Scientist: How does a nanobody grip a surface where acidic side chains lie right beside hydrophobic ones? It has to cover the greasy parts without stranding a charge away from water.

Colleague: That is the problem at this site on a TF-B3 domain-containing protein from Saliceae. Every structure and outcome here is a computed prediction, and none comes from an experiment.

Scientist: The target sequence, possibly just one domain of the protein, is: MEIFNKQLTRVDIDRQLVLPNNTRREALPFQGTRDIVIPITFGHDGVEVDVHCSCTTRRIAFTRGWVEIARNLRFNAGDFVALRREDNGRYKMTVRSGCLSRRRERERSGKEDRSDDQVI

The starting nanobody is: QVQLQESGGGLVQAGGSLRLSCVASGRSFRNNRMVWFRQAPGKERKFVAAISSRSIDYAESVKGRFTISRDNAKNTVHLQMNSLKPEDTAVYYCHSDNTILGEDYWGKGTQVTVSS

The two are predicted to dock like this:
């Protein structure tokens, strides 16, 4: 179940990831609190990183832990991140490069083939 | 200061069993991949078994004989080794990695010797 998909801004990489307005909030484990810790994976190794997630009346954001991930995995502004909750209840994030010089022409219309998502 | 400490090695006859433990200290490793490797004298270090939050994997040579498990509350990983063979003789190392965080930690190793 996809929770959100966002094209990263420079601020998202340098400060905190502000989640899109259409985020499936019900898939996040807030359970009556404004602040949670979510273990998130990006790959095949089954390793996770704890990411702090905060919710205000105006927005949801990934705060502590996020910038370290973005730095270590070398995210760039323009890259696309998607968060999914998998069938086992765990959270997985995928990242696609936003490098325009290598994009295939047929994907420019916003239509995405069902090719595999990039896994870091 | 992160440390991994192995225990449970020793001398055992072929067909016997041993249970290795790896206790981690300094912080919780629940998000990390925990791995057992082994190294026979003069050989390269080889994969034995791994456990993560998402999977358990075994080297083909140990499938059905070895069982990896973890207890996150005690920050401990175990390797139950049954039906031991002389070719299982090696130093067994505990390893913890997290490729997202760039983490890579090794224990000091524990000797396992299987006599014929």
């Amino acid at each position: 179940m996809e929770i959100f998909n966002k094209q990263l801004t420079r601020v998202d990489i340098d400060r905190q990831l502000v989640l899109p307005n259409n985020t499936r909030r019900e898939a996040l484990p807030f359970q009556g609190t404004r602040d949670i810790v979510i273990p998130i994976t990006f790959g095949h190794d089954g390793v996770e990183v704890d990411v702090h997630c905060s919710c205000t009346t105006r927005r949801i954001a990934f705060t502590r832990g996020w910038v370290e991930i973005a730095r270590n995995l070398r995210f760039n502004a323009g890259d696309f991140v998607a968060l999914r909750r998998e069938d086992n209840g765990r959270y997985k994030m995928t990242v696609r490069s936003g490098c325009l010089s290598r994009r295939r022409e047929r994907e420019r219309s916003g239509k995405e083939d069902r090719s595999d998502d990039q896994v870091i | 200061q992160v440390q991994l400490q192995e225990s449970g090695g020793g001398l055992v006859q072929a067909g016997g069993s041993l249970r290795l433990s790896c206790v981690a200290s300094g912080r919780s490793f629940r998000n990390n991949r925990m791995v057992w490797f082994r190294q026979a004298p003069g050989k390269e270090r080889k994969f034995v078994a791994a456990i993560s939050s998402r999977s358990i994997d075994y080297a083909e040579s140990v499938k059905g004989r070895f069982t990896i498990s973890r207890d996150n509350a005690k920050n401990t990983v175990h390797l139950q080794m049954n039906s031991l063979k002389p070719e299982d003789t090696a130093v067994y190392y505990c390893h913890s990695d997290n490729t997202i965080l760039g983490e890579d930690y090794w224990g000091k190793g524990t000797q396992v010797t299987v006599s014929s």

Numbering each chain sequentially, without an antibody scheme, where do they meet?

Colleague: In the binder's CDR1, R30 forms a salt bridge with target D50, and N31 lies against target E48. CDR2 reaches the target's T41, G46, E86 and R90. CDR3 follows the target from D45 to V49 and sets I100 and L101 against a hydrophobic patch and the adjoining helix.

Scientist: With that as the baseline, what happens in CDR2 with S to G at position 53 and R to D at position 54?

Colleague: The design ranks lower. Binder S53 hydrogen-bonds to the target's G46 backbone and R90, while R54 forms a salt bridge with target E86. The variant has no reliable pose, so any explanation is inference: aspartate may repel E86, and glycine may loosen the loop.

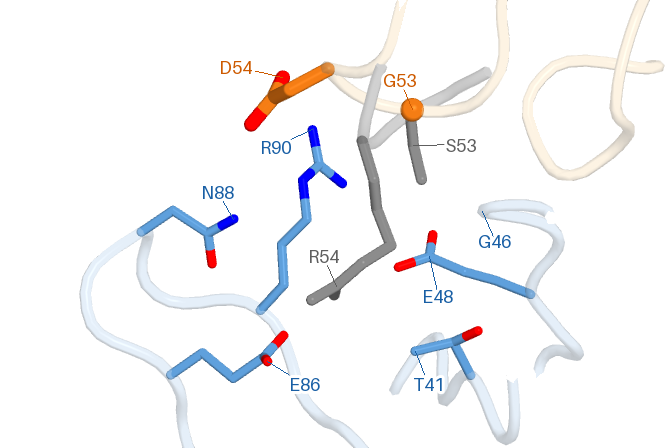
S to G at position 53 and R to D at position 54, overlaid on the baseline pose near target G46, E86 and R90, with old side chains gray, new ones orange and target residues blue. Here and below, any dashes link polar atoms that lie close in one sampled model; the text goes by what most predictions agree on, which may be fewer bonds.

Scientist: And N to R at position 31, in CDR1?

Colleague: That is a large predicted loss. Binder N31 pairs backbone to backbone with target E48 and hydrogen-bonds to D50. Arginine might seem suited to those acids, but no dependable binding arrangement emerges. Perhaps this close approach needs a short side chain.

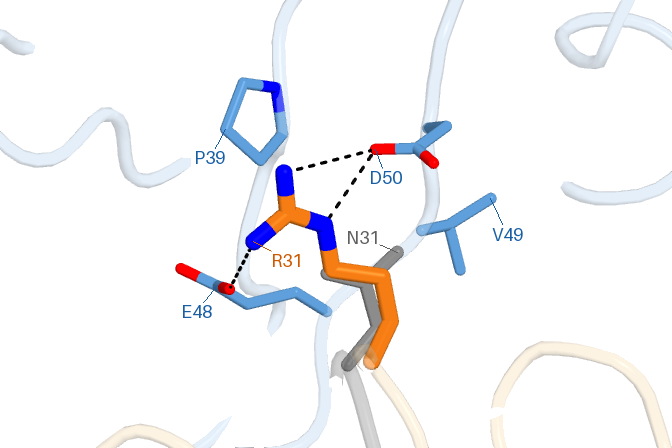
N to R at position 31, with target P39, E48, V49 and D50.

Scientist: What about R to L at position 54?

Colleague: It is predicted to bind far worse. Besides pairing with target E86, the arginine rests against T41 and G46. Leucine could offer nonpolar contact but no salt bridge, which may be why the variant cannot be placed with confidence.

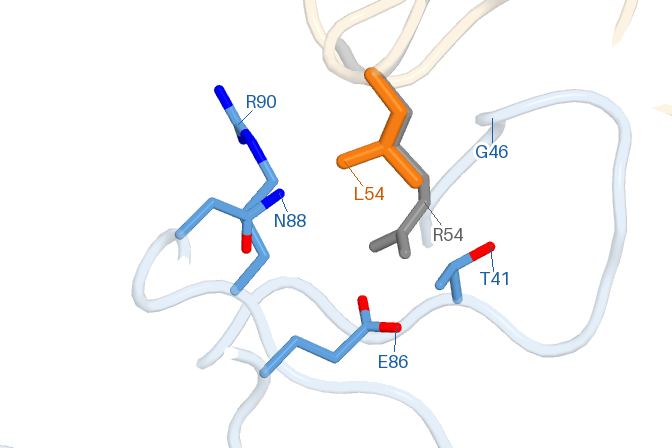
R to L at position 54, overlaid on the baseline pose near target T41, G46 and E86.

Scientist: How does R to A at position 33 fare?

Colleague: It ranks far lower, and its pose is uncertain. This CDR1 arginine only grazes target D45 and V47, so direct contacts don't explain the drop. It might supply favorable charge near an acidic surface or support the binder's own loops.

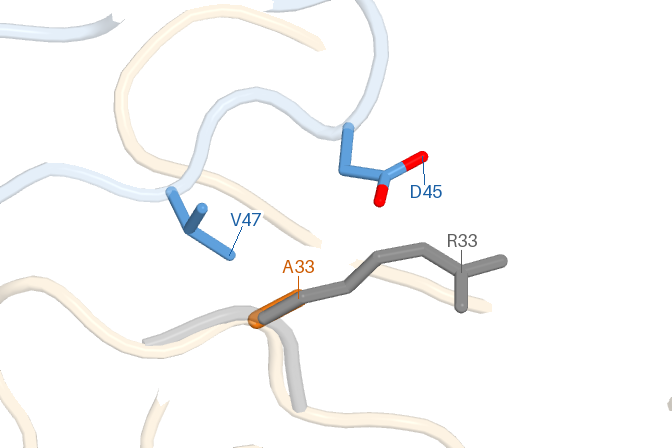
R to A at position 33, overlaid on the baseline pose near target D45 and V47.

Scientist: In CDR3, what does N to R at position 98 do?

Colleague: The mutation is expected to reduce affinity sharply. Binder N98 sits against target V47 and hydrogen-bonds to the E48 backbone. There is no trustworthy pose for the arginine, but it is plausibly too long for a spot so near the target's main chain.

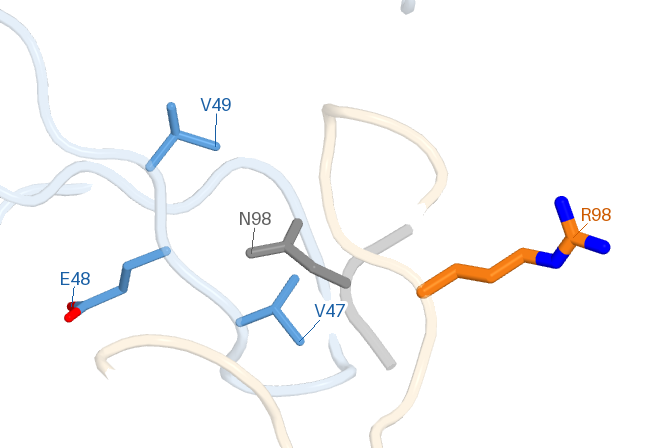
N to R at position 98, overlaid on the baseline pose near target V47, E48 and V49.

Scientist: And L to F at position 101?

Colleague: It underperforms badly in silico, with no settled pose. Binder L101 touches both V49 on a target strand and E68 on the helix. Phenylalanine is also hydrophobic, but its broad, rigid ring may fit that space poorly.

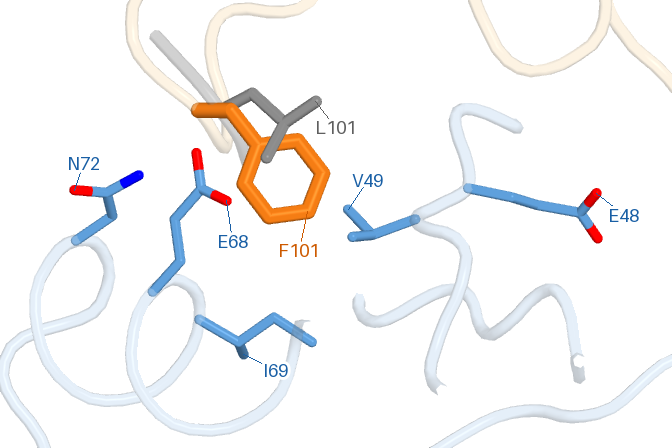
L to F at position 101, overlaid on the baseline pose near target V49, E68 and N72.

Scientist: Suppose S to A at position 53 comes with N to D at position 98.

Colleague: That design ranks far lower, and its placement is unresolved. Alanine lacks the hydroxyl that binder S53 offers the target's G46 backbone. Aspartate cannot donate the hydrogen bond that N98 makes to the target's E48 backbone, and it brings negative charge toward an acidic loop. Either mutation, or both, could be responsible.

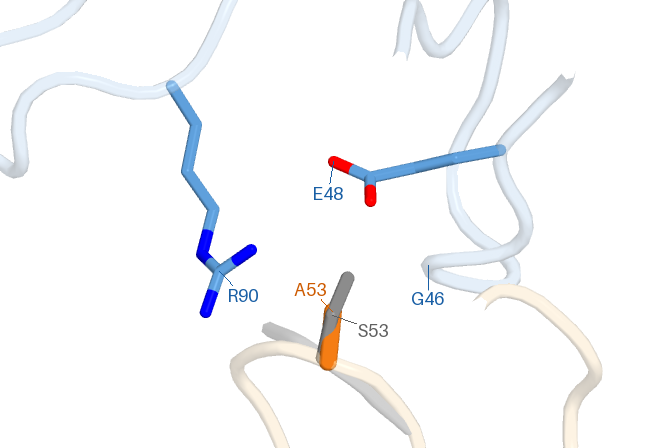
S to A at position 53, overlaid on the baseline pose near target G46, E48 and R90.

Scientist: What about S to T at position 52 with T to S at position 99?

Colleague: This is a predicted gain, and both mutations enter the baseline. Binder residue 52 still rests on target G46, and residue 99 still hydrogen-bonds to target D45. What is new is a salt bridge from binder R54 to target E48. Adding a methyl group in CDR2 and removing one in CDR3 may let the loops settle differently, though neither mutation can be credited alone.

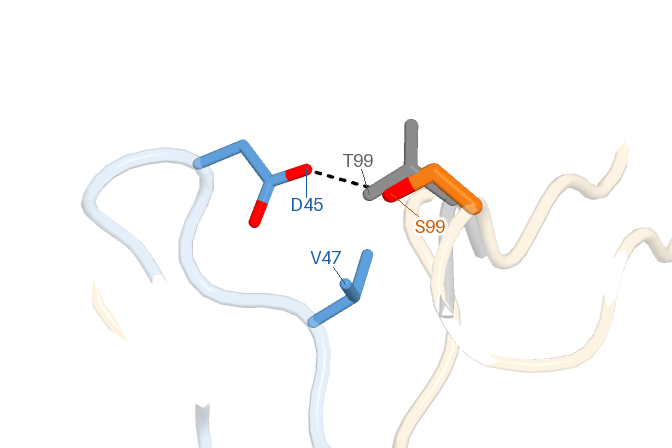
T to S at position 99, with target D45 and V47.

Scientist: From there, what comes of R to K at position 54 and S to R at position 99?

Colleague: The pair is predicted to bind worse. Binder R99 makes a salt bridge with target D45 and reaches I120 at the target's chain end. However, K54 keeps only the contact with target G46, losing T41, R90 and the salt bridges to E48 and E86. Those losses probably outweigh the gains, since lysine has arginine's charge without its broad hydrogen-bonding head.

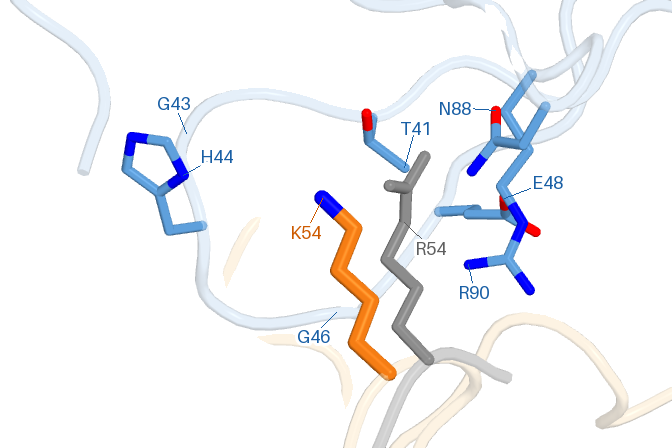
R to K at position 54, with target T41, G46, E48 and R90.

Scientist: How about T to L at position 52?

Colleague: A large predicted loss follows, without a credible pose. Binder T52 lies against target G46, where the absence of a side chain allows a close approach. Serine and threonine both fit there, so leucine is probably too bulky.

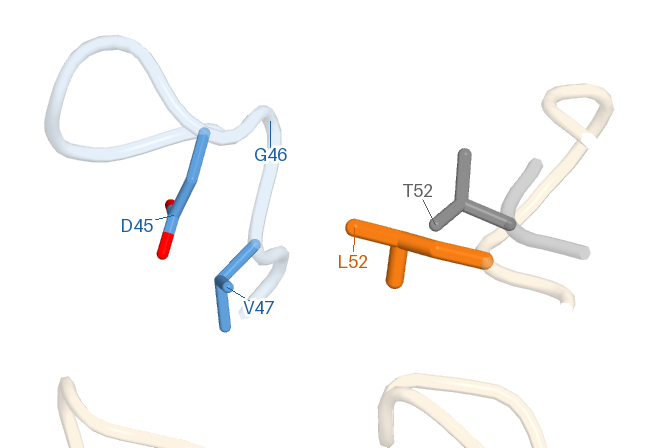
T to L at position 52, with target D45, G46 and V47.

Scientist: And R to M at position 54?

Colleague: It ranks far below the baseline and cannot be positioned reliably. Methionine resembles arginine's long, flexible stem but cannot form salt bridges with target E48 and E86. Together with the leucine result, that suggests nonpolar contact alone is insufficient here.

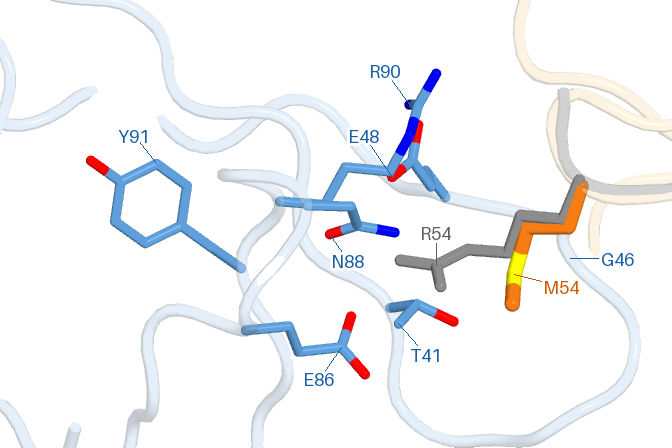
R to M at position 54, overlaid on the baseline pose near target T41, E48, E86 and R90.

Scientist: What does S to P at position 53 do?

Colleague: It outperforms the baseline in silico and is carried forward. The serine's hydrogen bond to the target's G46 backbone disappears, but proline's ring rests against target E48, and binder R54 gains a hydrogen bond to the target's Y91 backbone. Proline may hold CDR2 in a useful shape. The hydroxyl appears dispensable, so its loss need not explain the earlier glycine and alanine designs.

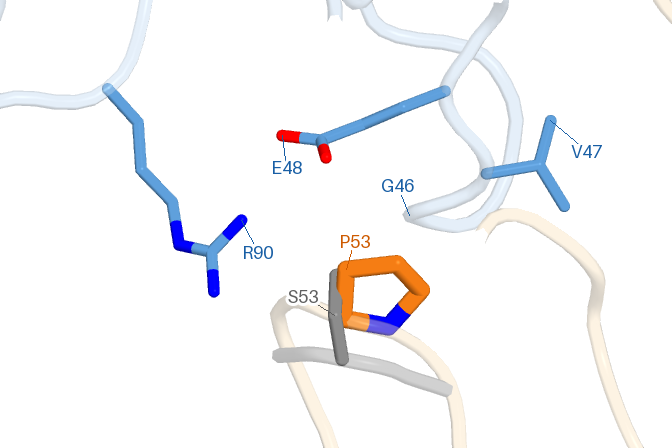
S to P at position 53, with target G46, V47, E48 and R90.

Scientist: In CDR3, what about G to K at position 102?

Colleague: That is expected to enhance affinity, and it joins the baseline. The glycine has no consistent contact with the target, whereas lysine lies against N72 on the target helix. No salt bridge appears, so the benefit may come from covering more surface, perhaps helped by positive charge near an acidic site.

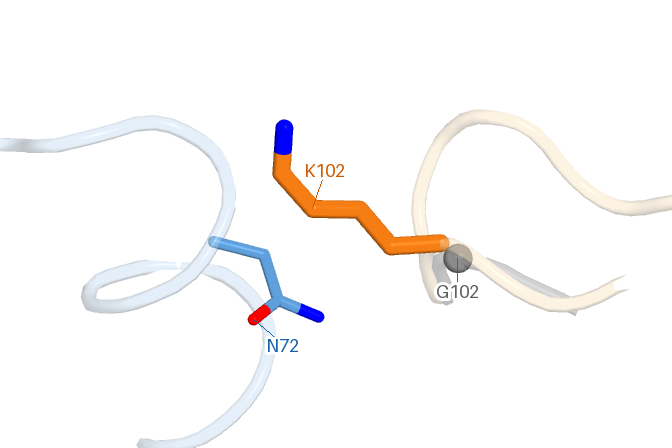
G to K at position 102, with target N72.

Scientist: And D to E at position 104?

Colleague: The ranking is essentially unchanged, so the baseline keeps D104. Neither acid makes lasting contact with the target from this part of CDR3, and an extra methylene presumably has little to affect.

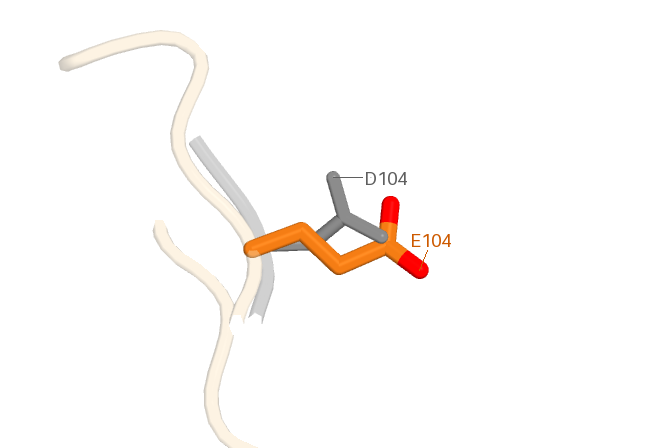
D to E at position 104, with no target residue near enough to draw.

Scientist: What happens with D to E at position 97 plus L to F at position 101?

Colleague: The design is predicted to bind much worse. Binder residue 97 only brushes target V47 either way. F101 still touches target V49 and E68, but loses the backbone hydrogen bond that L101 now makes to N72. Its neighbors suffer too: binder I100 loses target V47 and I69, and K102 loses N72. The ring may displace the loop tip, consistent with phenylalanine's earlier result alone, although E97 could contribute.

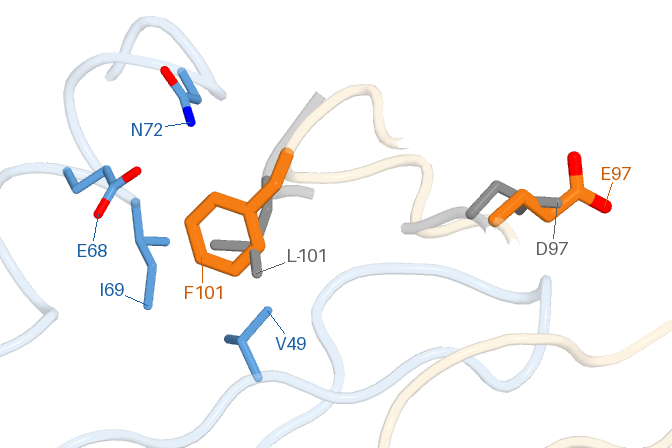
L to F at position 101 and D to E at position 97, with target V49, E68, I69 and N72.

Scientist: In CDR1, how do N to R at position 31 and R to I at position 33 fare together?

Colleague: They underperform heavily in silico, leaving no convincing pose. The design gives up the asparagine that hydrogen-bonds to target D50 and the arginine that skims target V47. Net charge is unchanged, which suggests that the placement of these side chains matters beyond their total charge.

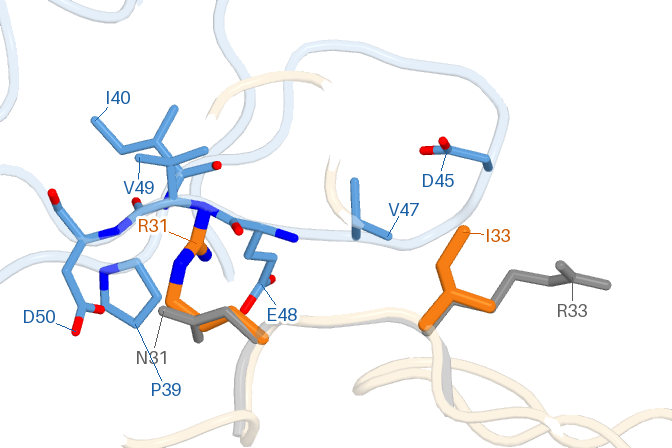
N to R at position 31 and R to I at position 33, overlaid on the baseline pose near target D45, V47, E48 and D50.

Scientist: And I to V at position 100?

Colleague: It ranks about level, and I100 stays. The isoleucine nestles among target F42, V47, V49 and I69. Valine loses V47 but picks up L73, keeping the others and the backbone hydrogen bond to target N72. The patch seems to accept either branched side chain.

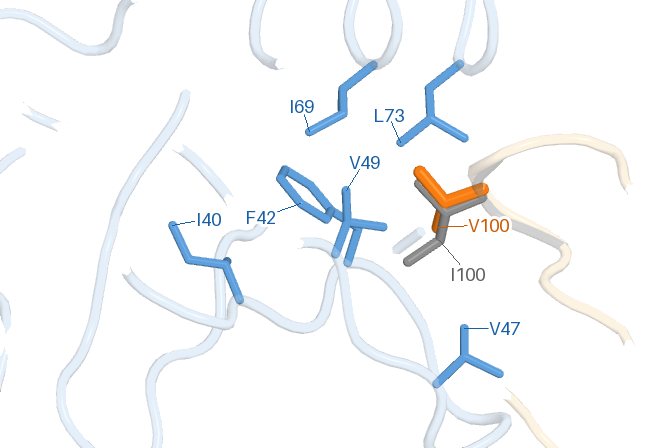
I to V at position 100, with target F42, V47, V49, I69 and L73.

Scientist: Which design comes out best overall?

Colleague: The one combining S to T at position 52, S to P at position 53, T to S at position 99 and G to K at position 102. It ranks far higher than the start, and its interface is predicted with confidence.

Its sequence is: QVQLQESGGGLVQAGGSLRLSCVASGRSFRNNRMVWFRQAPGKERKFVAAITPRSIDYAESVKGRFTISRDNAKNTVHLQMNSLKPEDTAVYYCHSDNSILKEDYWGKGTQVTVSS

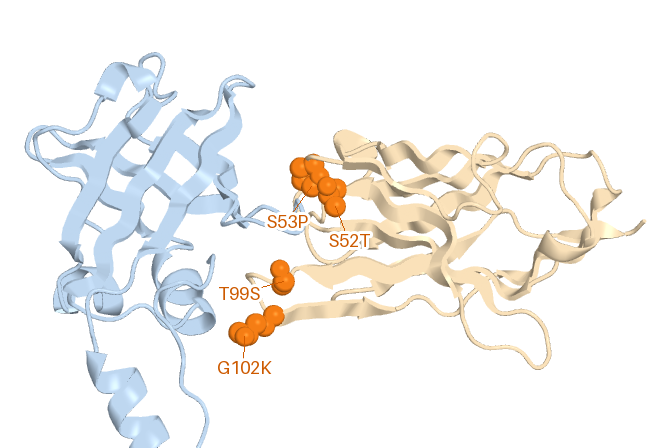
The whole final complex, with the target pale blue, the binder pale orange and side chains that differ from the start as orange spheres.

Scientist: So what does this target want from a binder?

Colleague: The predictions favor a branched aliphatic CDR3 tip surrounded by well-placed polar groups. That means isoleucine or valine at binder position 100 and leucine at 101 for the hydrophobic patch, with lysine at 102 against target N72. Asparagines at 31 and 98 hydrogen-bond to the target's E48 backbone, and a small hydroxyl residue at 99 meets D45. In CDR2, they favor a small residue at 52, proline at 53, and arginine at 54 to bridge target E48 and E86. Binder R33 appears worth keeping despite its faint contact, while R30 pairs with target D50 but is never varied.

They disfavor replacing R54, putting bulky side chains at 31, 52 or 98, and placing phenylalanine at 101. Acidic as the site is, positive charge is expected to help only where the side chain carrying it also fits.